# Editing an antibody Fv against a HicB-like antitoxin

The target is the HicB-like antitoxin of toxin-antitoxin system domain-containing protein.

Target sequence: MKFKVILEPQPEGGYVAYVPALPGCMSQGETKEEALKNIKEAIELYLEVLEERRMGKTLKKFVKHSDKTQIVEVSL

Starting Fv, numbered sequentially along each chain: VH: QVQLVQSGAEVKKPGASVKVSCKAFGYTFTESLIHWVRQAPGQGLEWVGWINAQNGMTRYAQKFQGRVTMTRDTSISTAYMELSRLRSDDTAVYYCARIQLFGYAAMDSWGQGTMVTVSS VL: DIQMTQSPSSVSASVGDRVTIACQASQYVDDFLNWYQQRPGKAPQLLIYKASSLQSGVPSRFSGSGSGTDFTLTINSLQPEDFATYYCQQAFGLPYTFGGGTKLEIK

The two are predicted to dock like this:
Amino acid sequence: MKFKVILEPQPEGGYVAYVPALPGCMSQGETKEEALKNIKEAIELYLEVLEERRMGKTLKKFVKHSDKTQIVEVSL
Amino acid sequence: QVQLVQSGAEVKKPGASVKVSCKAFGYTFTESLIHWVRQAPGQGLEWVGWINAQNGMTRYAQKFQGRVTMTRDTSISTAYMELSRLRSDDTAVYYCARIQLFGYAAMDSWGQGTMVTVSS
Amino acid sequence: DIQMTQSPSSVSASVGDRVTIACQASQYVDDFLNWYQQRPGKAPQLLIYKASSLQSGVPSRFSGSGSGTDFTLTINSLQPEDFATYYCQQAFGLPYTFGGGTKLEIK
Repeated sequence: MKFKVILEPQPEGGYVAYVPALPGCMSQGETKEEALKNIKEAIELYLEVLEERRMGKTLKKFVKHSDKTQIVEVSL
Repeated sequence: QVQLVQSGAEVKKPGASVKVSCKAFGYTFTESLIHWVRQAPGQGLEWVGWINAQNGMTRYAQKFQGRVTMTRDTSISTAYMELSRLRSDDTAVYYCARIQLFGYAAMDSWGQGTMVTVSS
Repeated sequence: DIQMTQSPSSVSASVGDRVTIACQASQYVDDFLNWYQQRPGKAPQLLIYKASSLQSGVPSRFSGSGSGTDFTLTINSLQPEDFATYYCQQAFGLPYTFGGGTKLEIK
């Protein structure tokens, strides 16, 4: 999965990075390389939360459909 | 039902400060960015900045840097924008608007606006 | 800053007409382009997000298209409630910026 990242140099030095497709996903670093490393980590965390929310919405929709429905967790 | 309710109109003199509130209803406040957008009489829309309601991080448009402070109180689901050293060209309606965290970057709910008038 | 230029600044049209409003970004914004409707004395309301996606509750006579720098909002079969000011807004770069608005008036 690829995301466009905006990398902004700061007047005091260093960089801020943010991801237009992911509201609130930001990071910073003293160098471009550091800011990019940090934004990759921020994206990974952001996507984990997104997946958890989508999973939770699916389960809520499923439960709302039937009171006899059971929710189970499957590990691979 | 999602709703953002703002504080009432303010009349201020040049050099004063104003603090506008925006209380959120009908959704989890901490799952949002609260943006502030102003509109001078008869003019278009101008972005002032945002605050992340979850963690309190802010970004301001450069033109307001140093004069604007955005805060929030998660216990009462309320965002605030304070603008200092007011001048006549700060006269505008100030809107708060929501962008959902983990959603798309669009202002999908707006407050009713707060008129701030700066006059001698 | 990414400048957003709307045209026309105003348009006069009749109920039932088709209207097209253009929006041009000064820099590439991918499809991070939103459209808002503002009726007189009211707050803006989201119509279109991500260039072409219709916000929930918005009538299907509204549509959006474009990517990169050139975008359009189209209103088919105008209704009395559509007479308002329309703003485009890019959500690609900070600061977010709005077009100057297009006022749609009844002929």

All structures and outcomes here are computed predictions that have not been tested by experiment.

## Trial 1: heavy-chain Phe102Tyr/light-chain Leu94Tyr

Predicted binding improves after heavy-chain Phe102Tyr/light-chain Leu94Tyr. Like the phenylalanine before it, heavy-chain Tyr102 lies against the target's helical residues Tyr46, Val49, Leu50 and Arg53, with a backbone hydrogen bond to Tyr46. Light-chain Tyr94 likewise keeps leucine's packing and backbone hydrogen bond with target Tyr18.

Nearby, light-chain Phe92 gains a backbone hydrogen bond to Tyr18, while some packing on target Met26 and Lys4 is lost. An aromatic partner may suit Tyr18, but neither edit can be credited alone. Both enter the baseline, the best design so far.

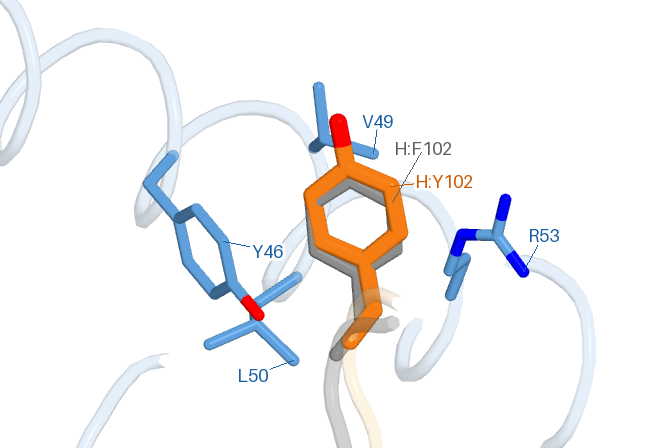
Heavy-chain Phe102Tyr, with the old side chain gray, the new one orange, and target Tyr46, Val49, Leu50 and Arg53 blue. These views use one predicted model apiece and draw its polar contacts as dashes; the discussion ignores those that don't recur across predictions.

## Trial 2: heavy-chain Tyr104Asn/light-chain Tyr94Glu

In modelled binding, the heavy-chain Tyr104Asn/light-chain Tyr94Glu variant is essentially unchanged. Heavy-chain position 104 only grazes target Pro23 with either residue. Light-chain Glu94 retains the packing and backbone hydrogen bond with target Tyr18, which suggests that a ring is optional here. The baseline stays.

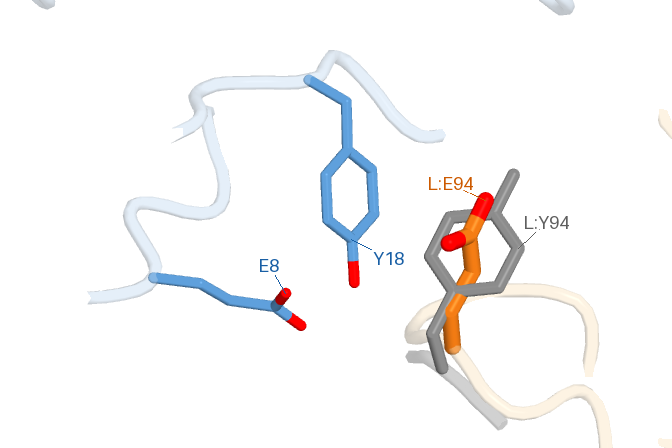
Light-chain Tyr94Glu beside target Glu8 and Tyr18.

## Trial 3: light-chain Gly93Ile

Against the target, the light-chain Gly93Ile variant is predicted to perform better than the baseline. Glycine has no side chain and hardly reaches target Tyr18, whereas isoleucine rests against Ile6 on a target strand. Light-chain Asp30 also gains packing with target Lys4, although light-chain Phe92 loses its hydrogen bond to Tyr18. Burying two hydrophobic side chains together probably outweighs that loss. The edit is carried forward.

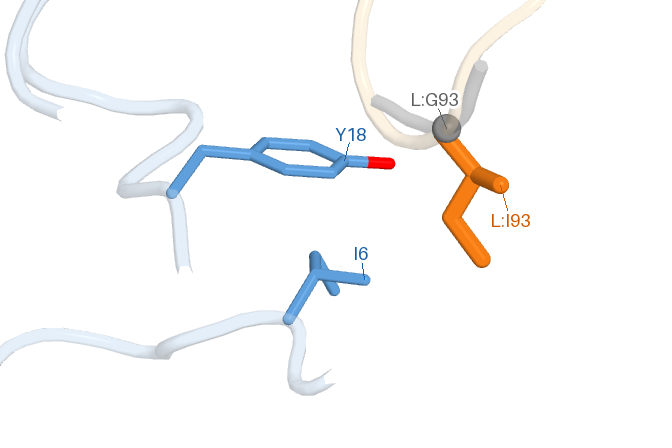
Light-chain Gly93Ile beside target Ile6 and Tyr18.

## Trial 4: heavy-chain Tyr102Phe/light-chain Tyr94Pro

The predicted grip of the heavy-chain Tyr102Phe/light-chain Tyr94Pro variant loosens greatly. The Fv cannot be placed reliably on the target, so there are no new contacts to read.

The heavy-chain edit restores a residue that previously fitted the target helix, making proline the likelier cause. Proline lacks an amide hydrogen and restricts the backbone, so it could disrupt the hydrogen bond to target Tyr18 that leucine, tyrosine and glutamate all support. Neither edit is kept.

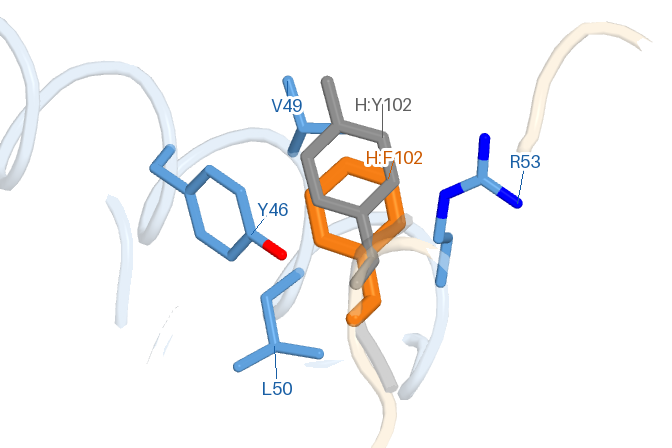
Heavy-chain Tyr102Phe with target Tyr46, Val49, Leu50 and Arg53.

## Trial 5: heavy-chain Ala105Pro/light-chain Phe32Leu

Judged against the baseline, heavy-chain Ala105Pro/light-chain Phe32Leu confers improved predicted binding. Heavy-chain Ala105 only brushes target Pro20 and Pro23, but proline settles against Ala21 and Pro23 in that same loop. Light-chain Leu32 preserves phenylalanine's contacts with target Pro20 and Ala21.

Proline adds nonpolar surface and may steady its own loop, while the smaller leucine may leave it room. Their contributions cannot be separated, and both join the baseline.

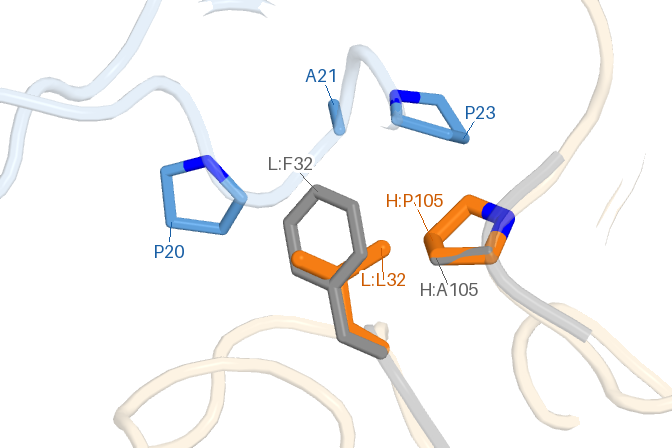
Heavy-chain Ala105Pro/light-chain Phe32Leu around target Pro20, Ala21 and Pro23.

## Trial 6: light-chain Phe92Trp

According to the prediction, the light-chain Phe92Trp variant binds worse than the baseline. Either ring contacts target Lys4, Ile6 and Pro20. With tryptophan, however, light-chain Tyr28 and Asp30 stop packing against Lys4, and Tyr28 hydrogen-bonds to it instead. The larger ring may disturb its neighbours' fit around the lysine. Phe92 stays.

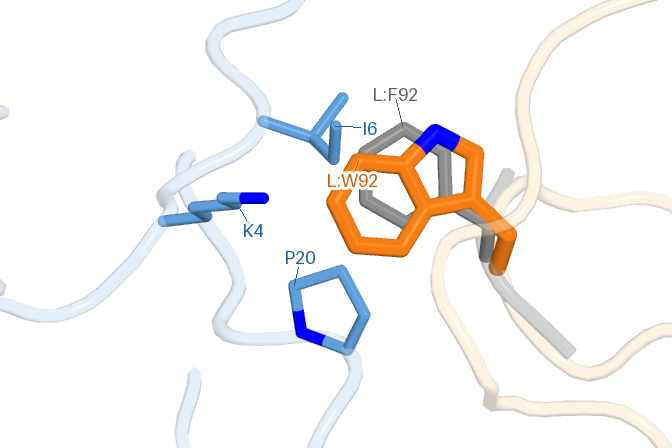
Light-chain Phe92Trp with target Lys4, Ile6 and Pro20.

## Trial 7: light-chain Ile93Met

Computed binding remains comparable after light-chain Ile93Met. Isoleucine sits against target Ile6, while the more flexible methionine only skims Ile6 and Tyr18. The contacts do not explain why this lighter touch has no clear cost. The baseline keeps isoleucine.

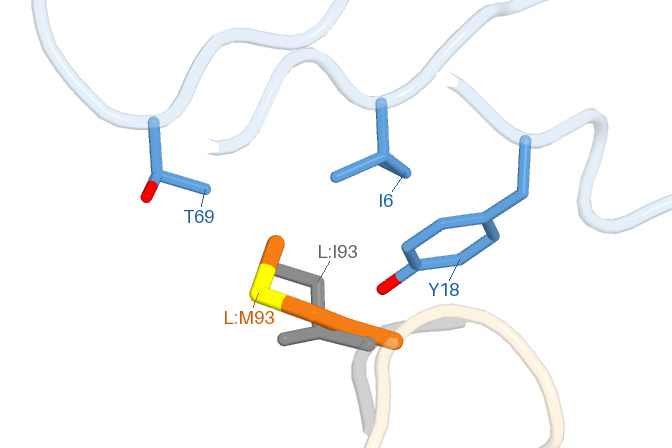
Light-chain Ile93Met with target Ile6, Tyr18 and Thr69.

## Trial 8: heavy-chain Leu101Asp/Tyr102Leu

In predicted binding, the heavy-chain Leu101Asp/Tyr102Leu variant is impaired. Heavy-chain Leu101 makes only glancing contact with target Pro23, Gly24 and Tyr46. Aspartate forms a salt bridge with target Arg53 and a backbone hydrogen bond to Tyr46. Meanwhile, heavy-chain Leu102 still meets target Val49, Leu50 and Arg53 but loses both packing and hydrogen bonding with Tyr46.

A new salt bridge need not be a net gain, since charged groups must shed water to pair. That cost or the rearrangement at Tyr46 could explain the result. Neither edit is kept.

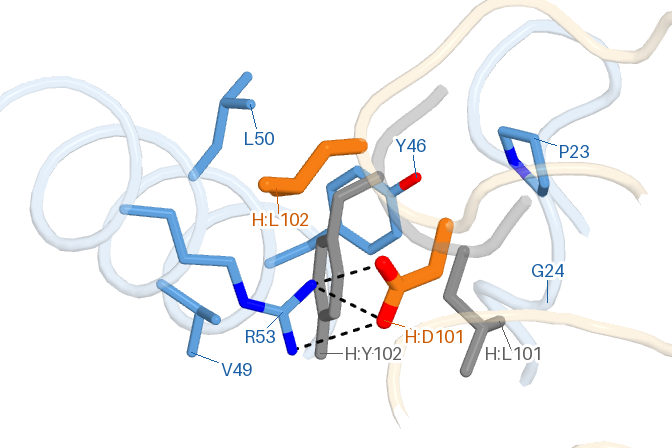
Heavy-chain Leu101Asp/Tyr102Leu with target Pro23, Gly24, Tyr46, Val49, Leu50 and Arg53.

## Trial 9: heavy-chain Thr28Ile

The heavy-chain Thr28Ile variant is expected to perform on par with the baseline against the target. Neither residue makes a lasting contact, so the added hydrophobic surface presumably has nothing to bury against. Threonine stays.

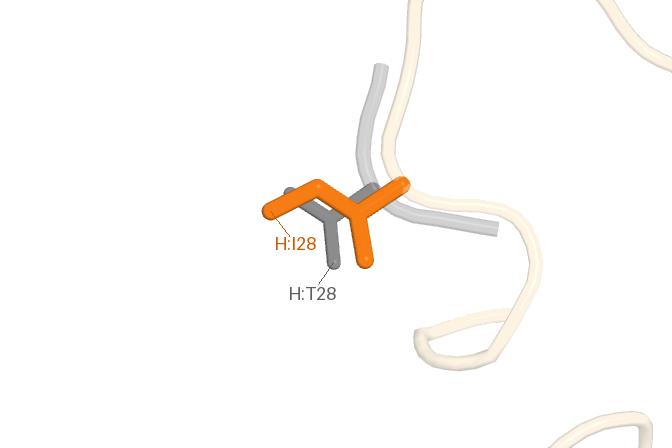
Heavy-chain Thr28Ile, with no target residue near enough to draw.

## Trial 10: light-chain Ala91Thr

The modelled grip of the light-chain Ala91Thr variant neither tightens nor loosens appreciably. Both residues just graze target Pro20, and threonine's extra hydroxyl and methyl groups find no new partner on the target. The edit is not carried forward.

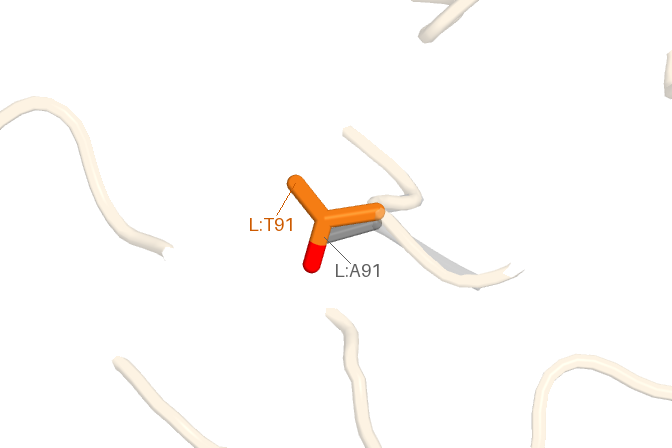
Light-chain Ala91Thr, with no target residue close enough to show.

## Trial 11: light-chain Tyr28Phe

Judged against the baseline, light-chain Tyr28Phe confers no clear change in predicted binding. Both rings lie against target Lys4, suggesting that tyrosine's hydroxyl adds little to this contact. The baseline retains tyrosine.

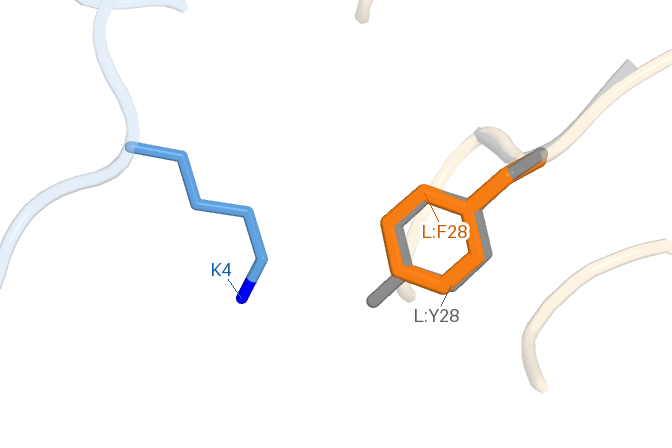
Light-chain Tyr28Phe beside target Lys4.

## Trial 12: heavy-chain Tyr102Trp/light-chain Ile93Trp

According to the prediction, the heavy-chain Tyr102Trp/light-chain Ile93Trp variant binds far worse than the baseline. Heavy-chain Trp102 keeps tyrosine's contacts with the target helix. Light-chain Trp93 reaches beyond target Ile6 to Glu8 and Tyr18, and light-chain Tyr28 gains a hydrogen bond to target Lys4.

These contacts do not account for the drop. A bulky ring can touch more while fitting less comfortably, but either tryptophan, or both, could be responsible. Both are discarded.

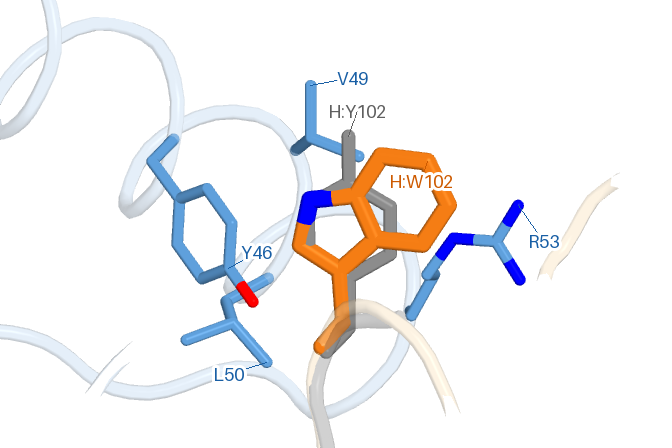
Heavy-chain Tyr102Trp with target Tyr46, Val49, Leu50 and Arg53.

## Trial 13: light-chain Ser53Asn

Predicted binding stays about the same after light-chain Ser53Asn. One small polar residue replaces another, and neither engages the target consistently, which probably explains the result. Serine stays.

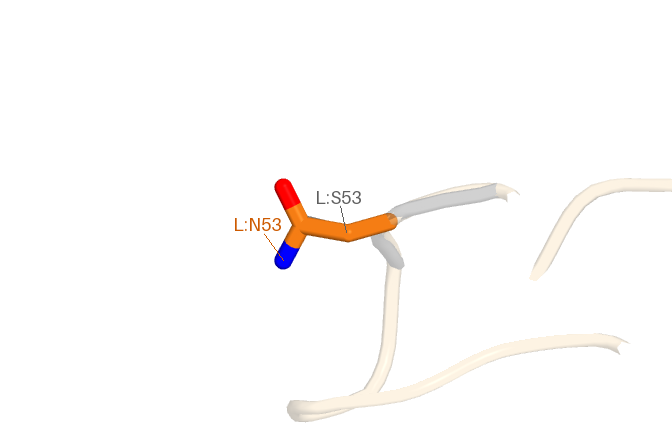
Light-chain Ser53Asn, with the old binder overlaid on the new pose and no target residue near enough to draw.

## Trial 14: heavy-chain Tyr102Gly

In computed binding, the heavy-chain Tyr102Gly variant is roughly unchanged. Removing the side chain eliminates its packing with target Tyr46, Val49, Leu50 and Arg53, yet the backbone hydrogen bond to Tyr46 survives. Elsewhere, heavy-chain Met57 gains packing with target Met26, and light-chain Leu32 loses it with target Ala21.

The backbone bond may matter more than the ring, or the new contact may compensate. That bond is no guarantee, however, since the variant in trial 12 also has it. Tyrosine remains in the baseline.

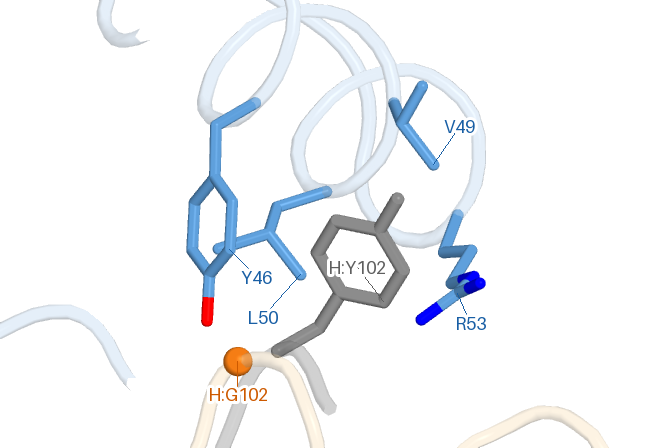
Heavy-chain Tyr102Gly with target Tyr46, Val49, Leu50 and Arg53.

## Trial 15: light-chain Phe92Lys

Against the target, the light-chain Phe92Lys variant is predicted to perform far worse than the baseline. Phenylalanine covers target Lys4, Ile6 and Pro20. Lysine keeps only the Pro20 packing and brings a positive charge close to that of Lys4.

Packing also disappears between heavy-chain Pro105 and target Ala21, light-chain Tyr28 and target Lys4, and light-chain Leu32 and target Pro20, although heavy-chain Met57 picks up target Met26. Repulsion and lost hydrophobic burial probably act together. The edit is dropped.

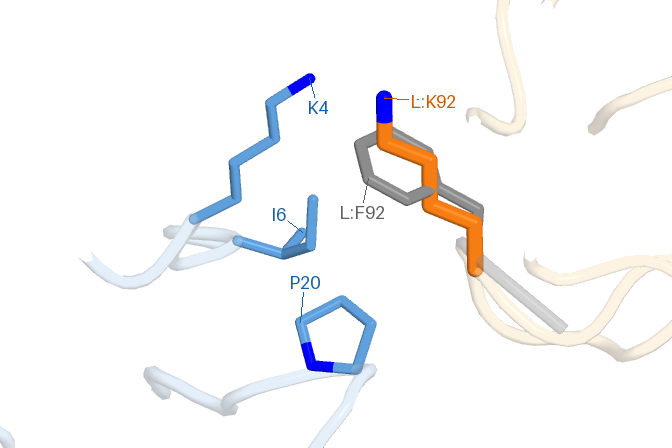
Light-chain Phe92Lys with target Lys4, Ile6 and Pro20.

## The best design and what the target wants

The best design overall is the baseline from trial 5, carrying heavy-chain Phe102Tyr/Ala105Pro and light-chain Phe32Leu/Gly93Ile/Leu94Tyr. It is predicted to bind far better than the starting Fv, with a confidently modelled interface.

Final sequence: VH: QVQLVQSGAEVKKPGASVKVSCKAFGYTFTESLIHWVRQAPGQGLEWVGWINAQNGMTRYAQKFQGRVTMTRDTSISTAYMELSRLRSDDTAVYYCARIQLYGYPAMDSWGQGTMVTVSS VL: DIQMTQSPSSVSASVGDRVTIACQASQYVDDLLNWYQQRPGKAPQLLIYKASSLQSGVPSRFSGSGSGTDFTLTINSLQPEDFATYYCQQAFIYPYTFGGGTKLEIK

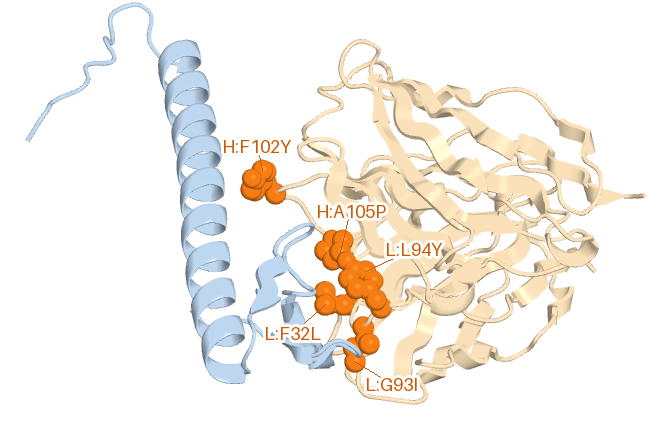
The whole final complex, with the target pale blue, the binder pale orange and side chains that differ from the start shown as orange spheres.

The predictions favor moderately sized hydrophobic side chains over target Ile6, Pro20, Ala21 and Pro23. Light-chain Phe92 and Ile93 have the clearest support, with methionine a comparable choice at 93. Heavy-chain Pro105 and light-chain Leu32 are favored as a pair.

The favored designs also keep backbone hydrogen bonds from light-chain position 94 to target Tyr18 and from heavy-chain position 102 to target Tyr46. Tyrosine serves at both, though neither appears to require a ring.

Other contacts come from positions that are never edited, so their preferences are untested. Heavy-chain Glu31, heavy-chain Arg59 and light-chain Asp30 form salt bridges with target Arg53, Glu8 and Lys4, respectively. Heavy-chain Leu33 and Ile99 cover target Pro23, and heavy-chain Trp50 covers target Met26.

The predictions disfavor lysine or tryptophan at light-chain position 92. On the less direct evidence of paired edits, they also argue against proline at light-chain 94, tryptophans at heavy-chain 102 and light-chain 93 together, and heavy-chain Asp101 combined with Leu102.